# Shaping a nanobody against an aldehyde-activating protein

A surface rich in proline, methionine and leucine offers few side chains for hydrogen bonds or salt bridges. A binder has to recognize it through nonpolar shape and whatever backbone groups lie exposed. This was the problem posed by a patch of strands and loops on the aldehyde-activating protein from Zavarzinia.

Target sequence: MSDYKGGCLCGSVRYTLAQAPVATMVCHCTHCQKSTGTAFSVVALVPEPAFECTGELKTYADMGDSGNAVSRSFCPNCGSPVTTTAMTLPGMVIVKAGTFDDTSWLQPSAEIFCASSQSWVPHVEGAAHHARMPG

Starting nanobody (VHH): EVQLVESGGGLVQPGGSLRLSCAASGRMSGLIQMGWFRQAPGQEREFVALIFIEVGLTDYSDSAKGRFTISRDNAKNTVYLQMNSLKPEDTGVYFCAALRIDGGFIYYWGQGTQVTVSS

This is the structural model for those sequences.
Amino acid sequence: MSDYKGGCLCGSVRYTLAQAPVATMVCHCTHCQKSTGTAFSVVALVPEPAFECTGELKTYADMGDSGNAVSRSFCPNCGSPVTTTAMTLPGMVIVKAGTFDDTSWLQPSAEIFCASSQSWVPHVEGAAHHARMPG
Amino acid sequence: EVQLVESGGGLVQPGGSLRLSCAASGRMSGLIQMGWFRQAPGQEREFVALIFIEVGLTDYSDSAKGRFTISRDNAKNTVYLQMNSLKPEDTGVYFCAALRIDGGFIYYWGQGTQVTVSS
Repeated sequence: MSDYKGGCLCGSVRYTLAQAPVATMVCHCTHCQKSTGTAFSVVALVPEPAFECTGELKTYADMGDSGNAVSRSFCPNCGSPVTTTAMTLPGMVIVKAGTFDDTSWLQPSAEIFCASSQSWVPHVEGAAHHARMPG
Repeated sequence: EVQLVESGGGLVQPGGSLRLSCAASGRMSGLIQMGWFRQAPGQEREFVALIFIEVGLTDYSDSAKGRFTISRDNAKNTVYLQMNSLKPEDTGVYFCAALRIDGGFIYYWGQGTQVTVSS
């Protein structure tokens, strides 16, 4: 049914998933807001063995709220943020969901870091909206 | 709350084998992966192996590939680490870990089980 392929805006980075994402979420943390230049990010959690990617990504080494390493990868040609990996999530690739070719299947089941959400952003209907992280 | 109990550690000679077990109990909903980390004296805790609960995919550190196998018994909520061809550098405390998603990423850790590889 759904085909899990995508890439950056200019096409130099392409990926396919061998498995459906294990979760899709909206993340309201301030690092996601800055790295995407939007009010939140939409992410798909993918087992690393299921993620295949061609093209070169450039990586920015970031630090999460607790001081854990986070690597944010983007296309160096067009700037599209494509993936994130985190020390606290071994074996997982966090795909920026807007980079999928077909996004009609996106149904985020959770919103995380809601304490930093922009007040004008409505929440996703039917998603769990737990603010578990400090604001 | 998820509770994790490790067992199966011990003293073994180089080239030997051990099988670690991790029994999980409590809130299982939202649990997406379980795995093993280890910590040698004076070192940071390092990733060893993991298994994704729903899809059954596995992943390994470079040091574990080819020697260790992670598996799961769904009926018992138990994850195993079969460790073969053990070396002195595998010595350390092995921790079971579980990751649950519930409004955020929640990691659970066991108490650890000691593995000592020495003649």

All structures and binding outcomes here were computed, and none was measured in an experiment. Each step made substitutions in the parent, the best design up to that point. Numbering runs sequentially along each chain, with no antibody scheme.

In the starting model, the nanobody's Phe37, Phe47 and Leu50 gathered around target Pro90. Its CDR2 loop covered target Pro47, while CDR3 reached Met25, Leu45 and Leu89.

## Step 1: F105G + Y107S

With F105G + Y107S in CDR3, predicted affinity decreased. Phe105 had rested on target Met25, Leu45 and Leu89, and Tyr107 had hydrogen-bonded to the backbone of target Thr88. Without both rings, the nanobody could not be placed reliably, and either loss may have been responsible.

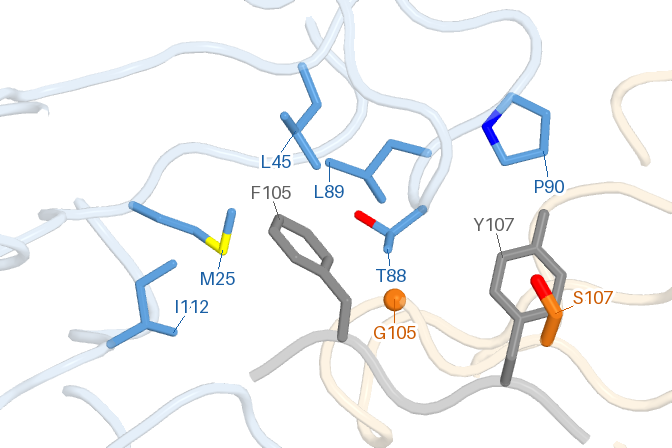
F105G + Y107S near target Met25, Leu45, Thr88 and Leu89, with old side chains gray, new ones orange and target residues blue. Each close-up shows one of several predicted models, with close polar atoms joined by dashes; some don't hold up in repeat predictions, and the text doesn't count them.

## Step 2: L57N

L57N in CDR2 ranked lower than the parent. Leu57 had lain against target Pro47, and the variant had no dependable binding pose. Asparagine is similar in size but polar, probably a poor partner for a proline ring.

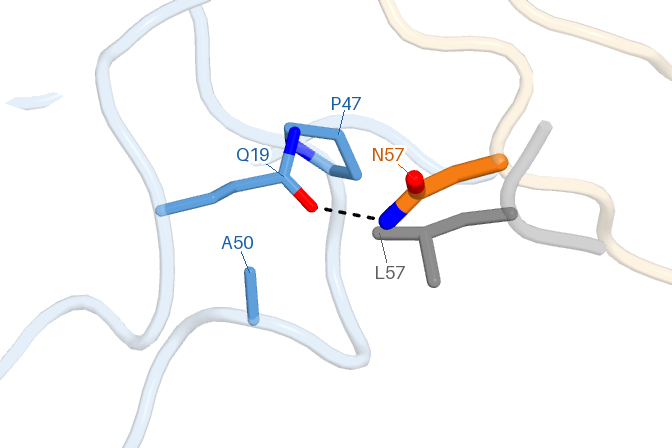
L57N with target Gln19, Pro47 and Ala50.

## Step 3: G103D

G103D in CDR3 left predicted affinity essentially unchanged, so the parent stayed. Glycine had grazed target Glu111, Ile112 and His130, while aspartate only brushed His130. The position apparently had room for a side chain but offered the charge no partner.

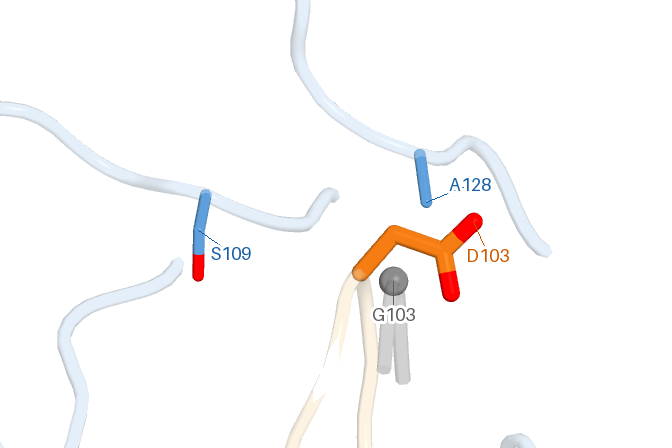
G103D near target Ser109 and Ala128, with the old binder overlaid on the new pose.

## Step 4: G103T

Predicted affinity increased with G103T, which was carried forward. In place of glycine's glancing contacts, Thr103 made a backbone hydrogen bond to target His130. Threonine branches close to the main chain and restricts its motion, which may have steadied the loop for that bond.

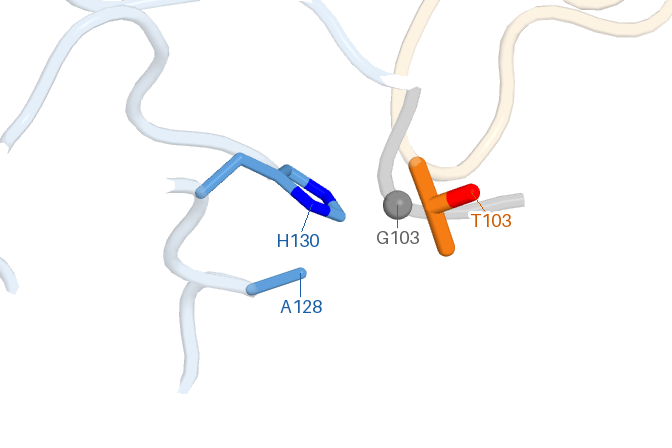
G103T near target Ala128 and His130, with the old binder overlaid on the new pose.

## Step 5: Q33Y + G104I

Q33Y + G104I ranked higher and became the parent. In CDR1, Gln33 had scarcely reached target Pro90 and Met92, whereas Tyr33 hydrogen-bonded to the Pro90 backbone. In CDR3, Gly104 had skimmed target Met25, whereas Ile104 settled against His130 and Pro134. The nanobody's Phe52 also gained contact with target Pro49. Both substitutions added plausible interactions, so this step alone could not divide the credit.

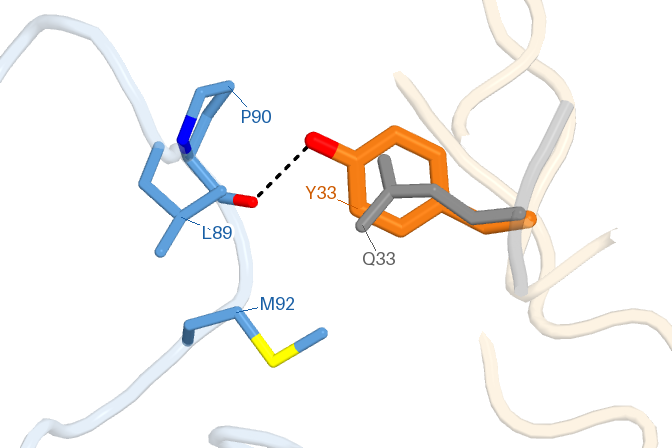
Q33Y with target Leu89, Pro90 and Met92.

## Step 6: F52D + I104R

F52D + I104R sharply decreased predicted affinity. Phe52 had covered target Pro47, Pro49 and Met92, and Ile104 had met His130 and Pro134. No trustworthy pose emerged for the variant. Burying charges against largely nonpolar groups is costly, a likely reason that could apply at either position.

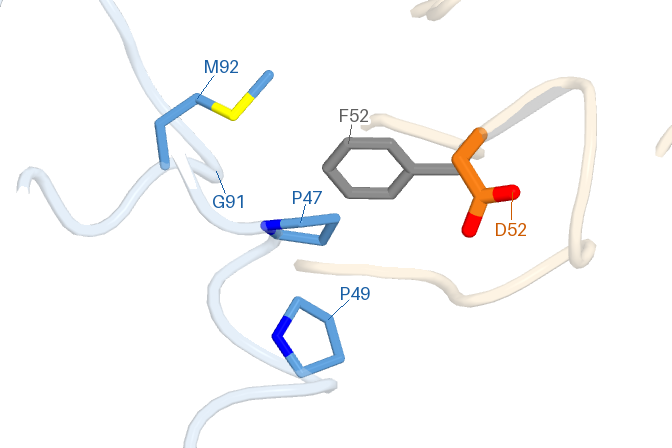
F52D near target Pro47, Pro49 and Met92, with the variant overlaid on the parent's pose.

## Step 7: L50Y

The CDR2 substitution L50Y ranked far lower. Leu50 had sat against target Pro90, and with tyrosine the nanobody's placement became uncertain. The longer, rigid side chain may have crowded a proline that already had aromatic neighbors.

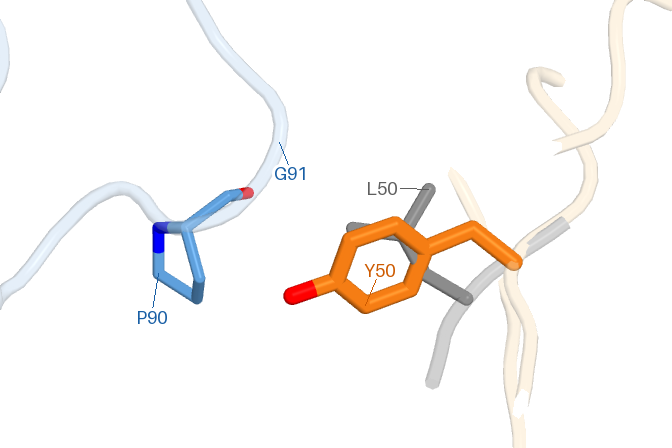
L50Y with target Pro90 and Gly91.

## Step 8: I101M

I101M in CDR3 ranked about level with the parent and was not kept. Ile101 had only loosely touched target Val22, Ala23, Met25, Leu45 and Met92, and methionine was similarly loose beside Ala23 and Ser109. The nanobody's Phe105 lost contact with target Met133 at no evident cost.

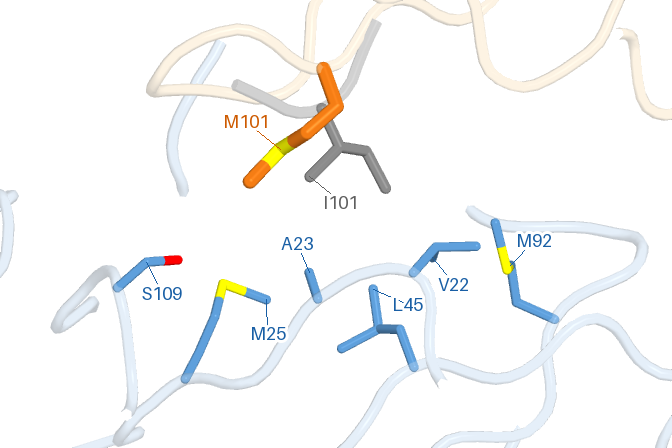
I101M with target Val22, Ala23, Leu45, Met92 and Ser109.

## Step 9: Y33S + T58A

A large decrease in predicted affinity followed Y33S + T58A, and the variant lacked a reliable pose. Tyr33 had bonded to the backbone of target Pro90, while Thr58 in CDR2 had only grazed Pro49. Serine keeps a hydroxyl but was probably too short to reach the same partner, although T58A may also have contributed.

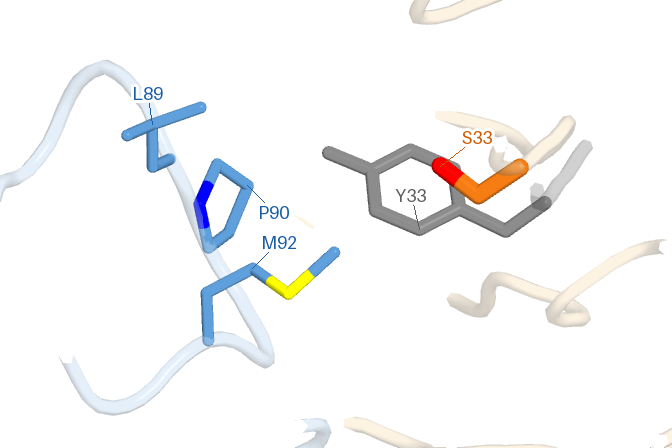
Y33S with target Leu89, Pro90 and Met92.

## Step 10: Y33F

Y33F ranked far below the parent. Phenylalanine leaned on target Met92 but could not make tyrosine's hydrogen bond to Pro90, and the nanobody's Phe52 lost contact with target Pro49. Because only a hydroxyl was removed, this comparison pointed to that bond as an anchor for the interface.

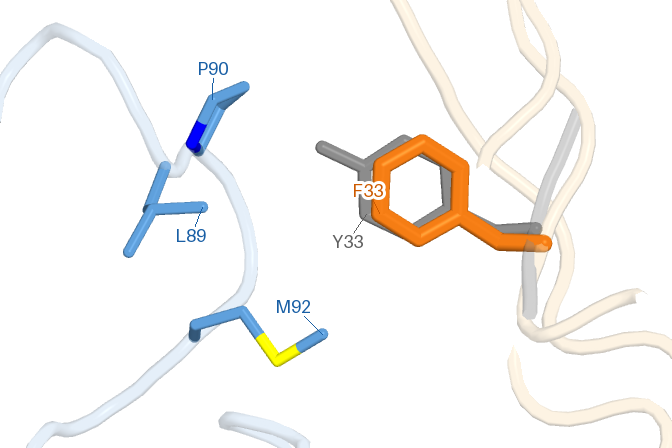
Y33F with target Leu89, Pro90 and Met92.

## Step 11: F105P

F105P greatly increased predicted affinity and gave the next parent. Proline touched the same target residues as phenylalanine, namely Met25, Leu45, Leu89 and Met133, so its own contacts did not explain the gain.

Elsewhere, the nanobody's Tyr33 closed onto target Pro90, Phe52 moved from target Met92 to Gly91, and Val55 moved from target Gln19 to Pro49. Proline is compact and constrains the backbone, so it may have shaped CDR3 in a way that let the other loops seat better.

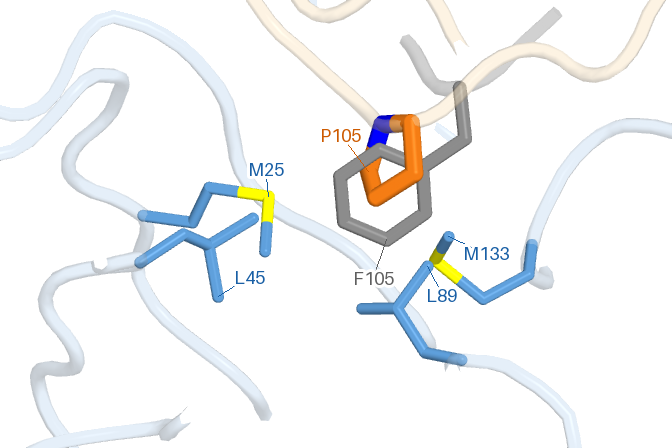
F105P with target Met25, Leu45, Leu89 and Met133.

## Step 12: I101L

Predicted affinity decreased steeply with I101L. In this parent, Ile101 fitted against target Val22, Leu45 and Met92, but leucine met Ala23 instead. Other nanobody residues gained contact with Met92, while Leu99 lost it and Tyr107 came away from target Leu89. Moving a branch by one carbon seemed enough to disturb the surrounding fit.

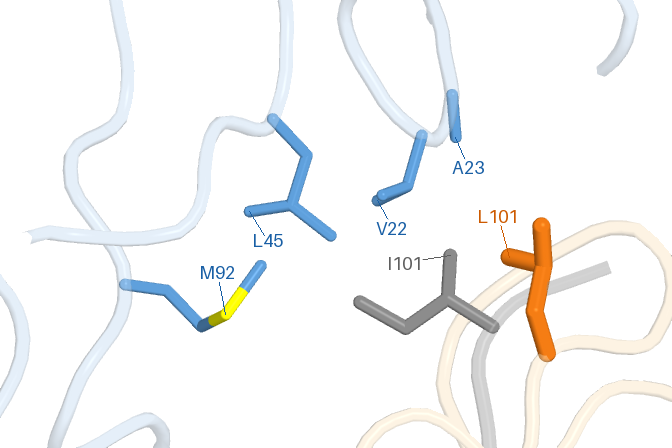
I101L with target Val22, Ala23, Leu45 and Met92.

## Step 13: F52I

The F52I variant ranked much lower. Isoleucine kept the contacts with target Pro47 and Pro49 but lost Gly91. The nanobody's Tyr33, Phe47 and Leu50 also lost their packing against target Pro90, suggesting that the flat ring at position 52 had helped hold its neighbors in register.

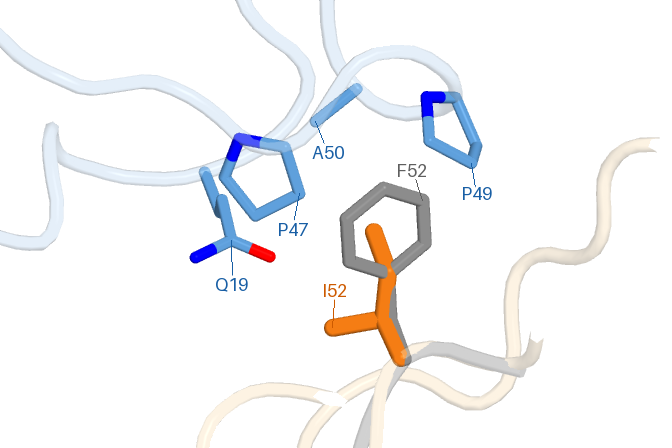
F52I near target Pro47 and Pro49, with the old binder overlaid on the new pose.

## Step 14: I104P

I104P caused a large decrease in predicted affinity. Ile104 had spanned target Met25, His130 and Pro134, whereas proline retained only His130, and the nanobody's Ile101 lost target Leu45. Proline's benefit at 105 did not transfer next door, perhaps because this position needed more reach or a different backbone shape.

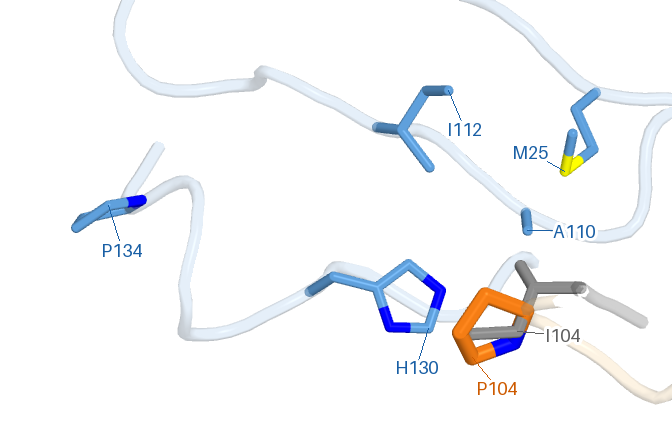
I104P with target Met25, His130 and Pro134.

## Step 15: L50I + F52A

Together, L50I + F52A ranked far lower. The nanobody shifted, and position 50 left target Pro90 for Pro49 and Gly91, surface that Phe52 had covered. Ala52 hardly reached target Pro47, and the nanobody's Phe47 lost Pro90. The binder may have slid to fill the space left by the ring, though L50I was never tested alone.

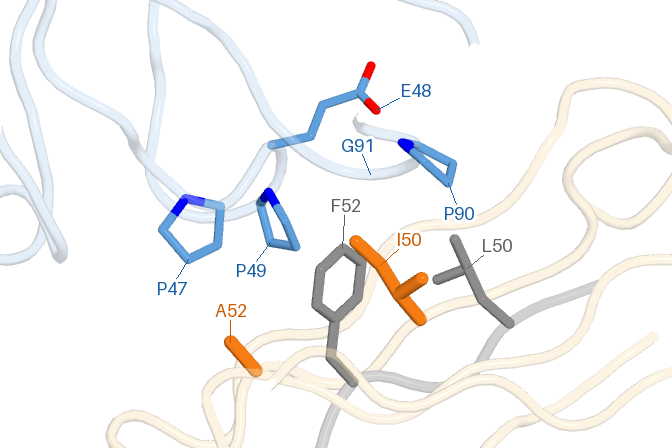
L50I + F52A with target Pro47, Pro49, Pro90 and Gly91.

## Step 16: I104G + P105F

Restoring two starting residues with I104G + P105F decreased predicted affinity. Gly104 lost target Met25 and only brushed His130 and Pro134. Phe105 kept proline's partners and added target Pro134 and a backbone-to-backbone hydrogen bond with Gly135. However, the contacts that the nanobody's Tyr33, Phe52 and Val55 had gained in step 11 disappeared. Overall seating apparently mattered more than extra local contacts.

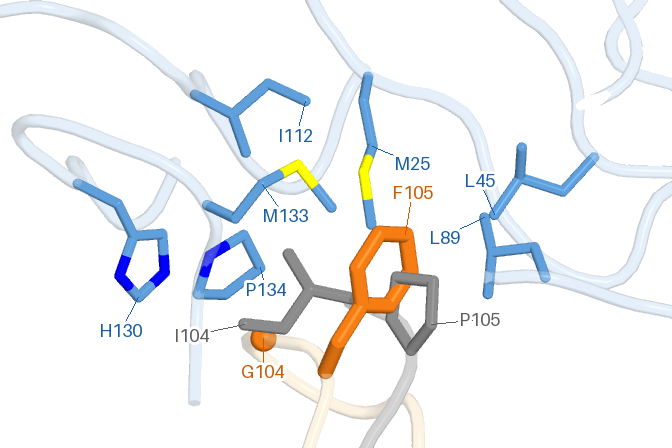
I104G + P105F with target Met25, Leu45, His130, Met133 and Pro134.

## Step 17: I106L

I106L in CDR3 ranked below the parent. Ile106 had no consistent partner, whereas leucine reached target Met133 and Pro134 in a shifted pose. Meanwhile, the nanobody's Tyr33 lost its packing against target Pro90, and Phe52 left Pro49 and Gly91. The new contacts probably came at the expense of more valuable ones.

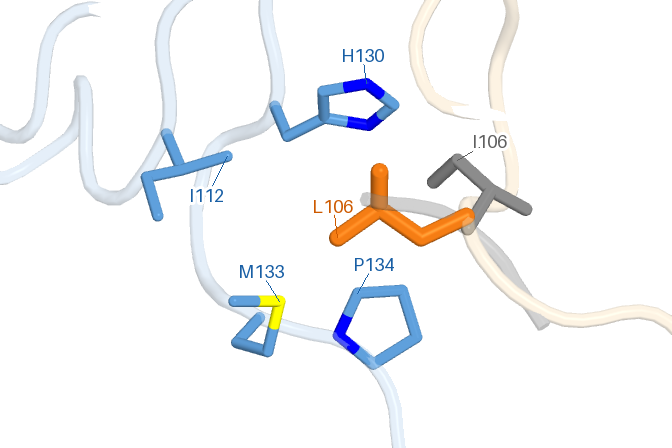
I106L near target Met133 and Pro134, with the old binder overlaid on the new pose.

## Step 18: F52Y + T103D

Predicted affinity held about steady with F52Y + T103D, and the parent was retained. Tyr52 preserved the ring's contacts with target Pro47, Pro49 and Gly91 and added a hydrogen bond to the Gly91 backbone. Thr103 had by now come to rest on target Ser109, and aspartate touched both Ser109 and Ala110. The nanobody's Val55 lost target Pro49. The substitutions may each have been neutral, or they may have offset one another.

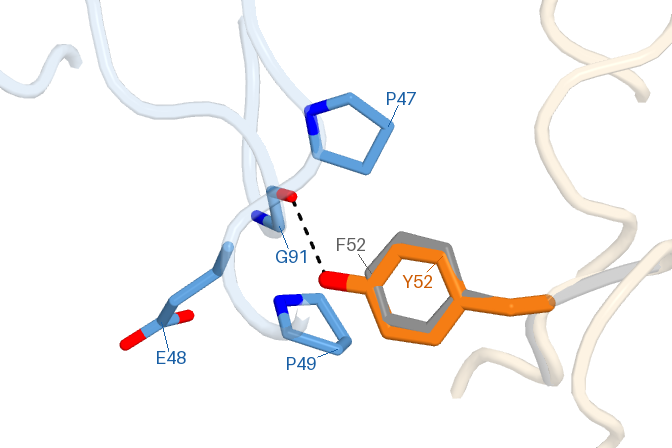
F52Y with target Pro47, Glu48, Pro49 and Gly91.

## The final design

The best design was the one from step 11, carrying Q33Y + G103T + G104I + F105P. It ranked far higher than the starting nanobody, and its interface was predicted with confidence.

Final sequence: EVQLVESGGGLVQPGGSLRLSCAASGRMSGLIYMGWFRQAPGQEREFVALIFIEVGLTDYSDSAKGRFTISRDNAKNTVYLQMNSLKPEDTGVYFCAALRIDTIPIYYWGQGTQVTVSS

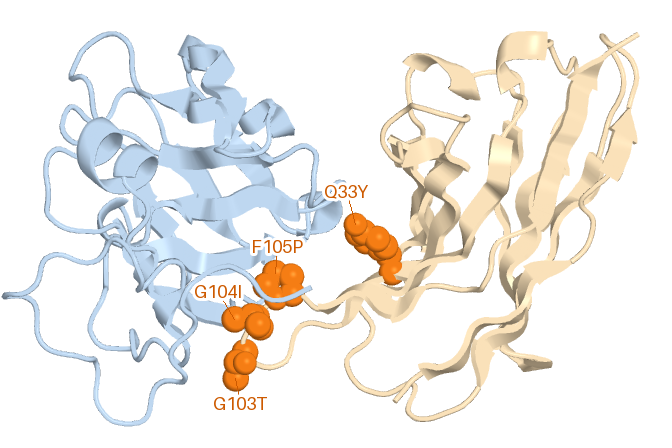
The whole final complex, with the target pale blue, the nanobody pale orange and side chains that differ from the start as orange spheres.

## What this target wants from a binder

The predictions favored a close nonpolar enclosure for target Pro90, built from the nanobody's Tyr33, Phe37, Phe47 and Leu50. Position 33 called for tyrosine, whose hydroxyl could reach the target backbone. Beside target Pro47, Pro49 and Gly91, the preference was for an aromatic ring at 52, supported by the nonpolar Val55 and Leu57.

In CDR3, the favored design placed isoleucine at 101 against target Val22, Leu45 and Met92, and proline at 105 against Met25, Leu45, Leu89 and Met133. Between them, Ile104 supplied nonpolar reach, although its advantage over glycine was never isolated. Threonine improved on glycine at 103, a position that also tolerated aspartate. Tyr107 provided another hydrogen bond to the target backbone, at Thr88.

The predictions disfavored variants that put charged or small polar groups on the nonpolar patches, enlarged Leu50 to tyrosine, removed the ring at 52 or placed proline at 104. Even exchanging isoleucine for leucine was costly at 101 and 106. A new contact was not worth having when it came with a looser fit around target Pro49 and Pro90.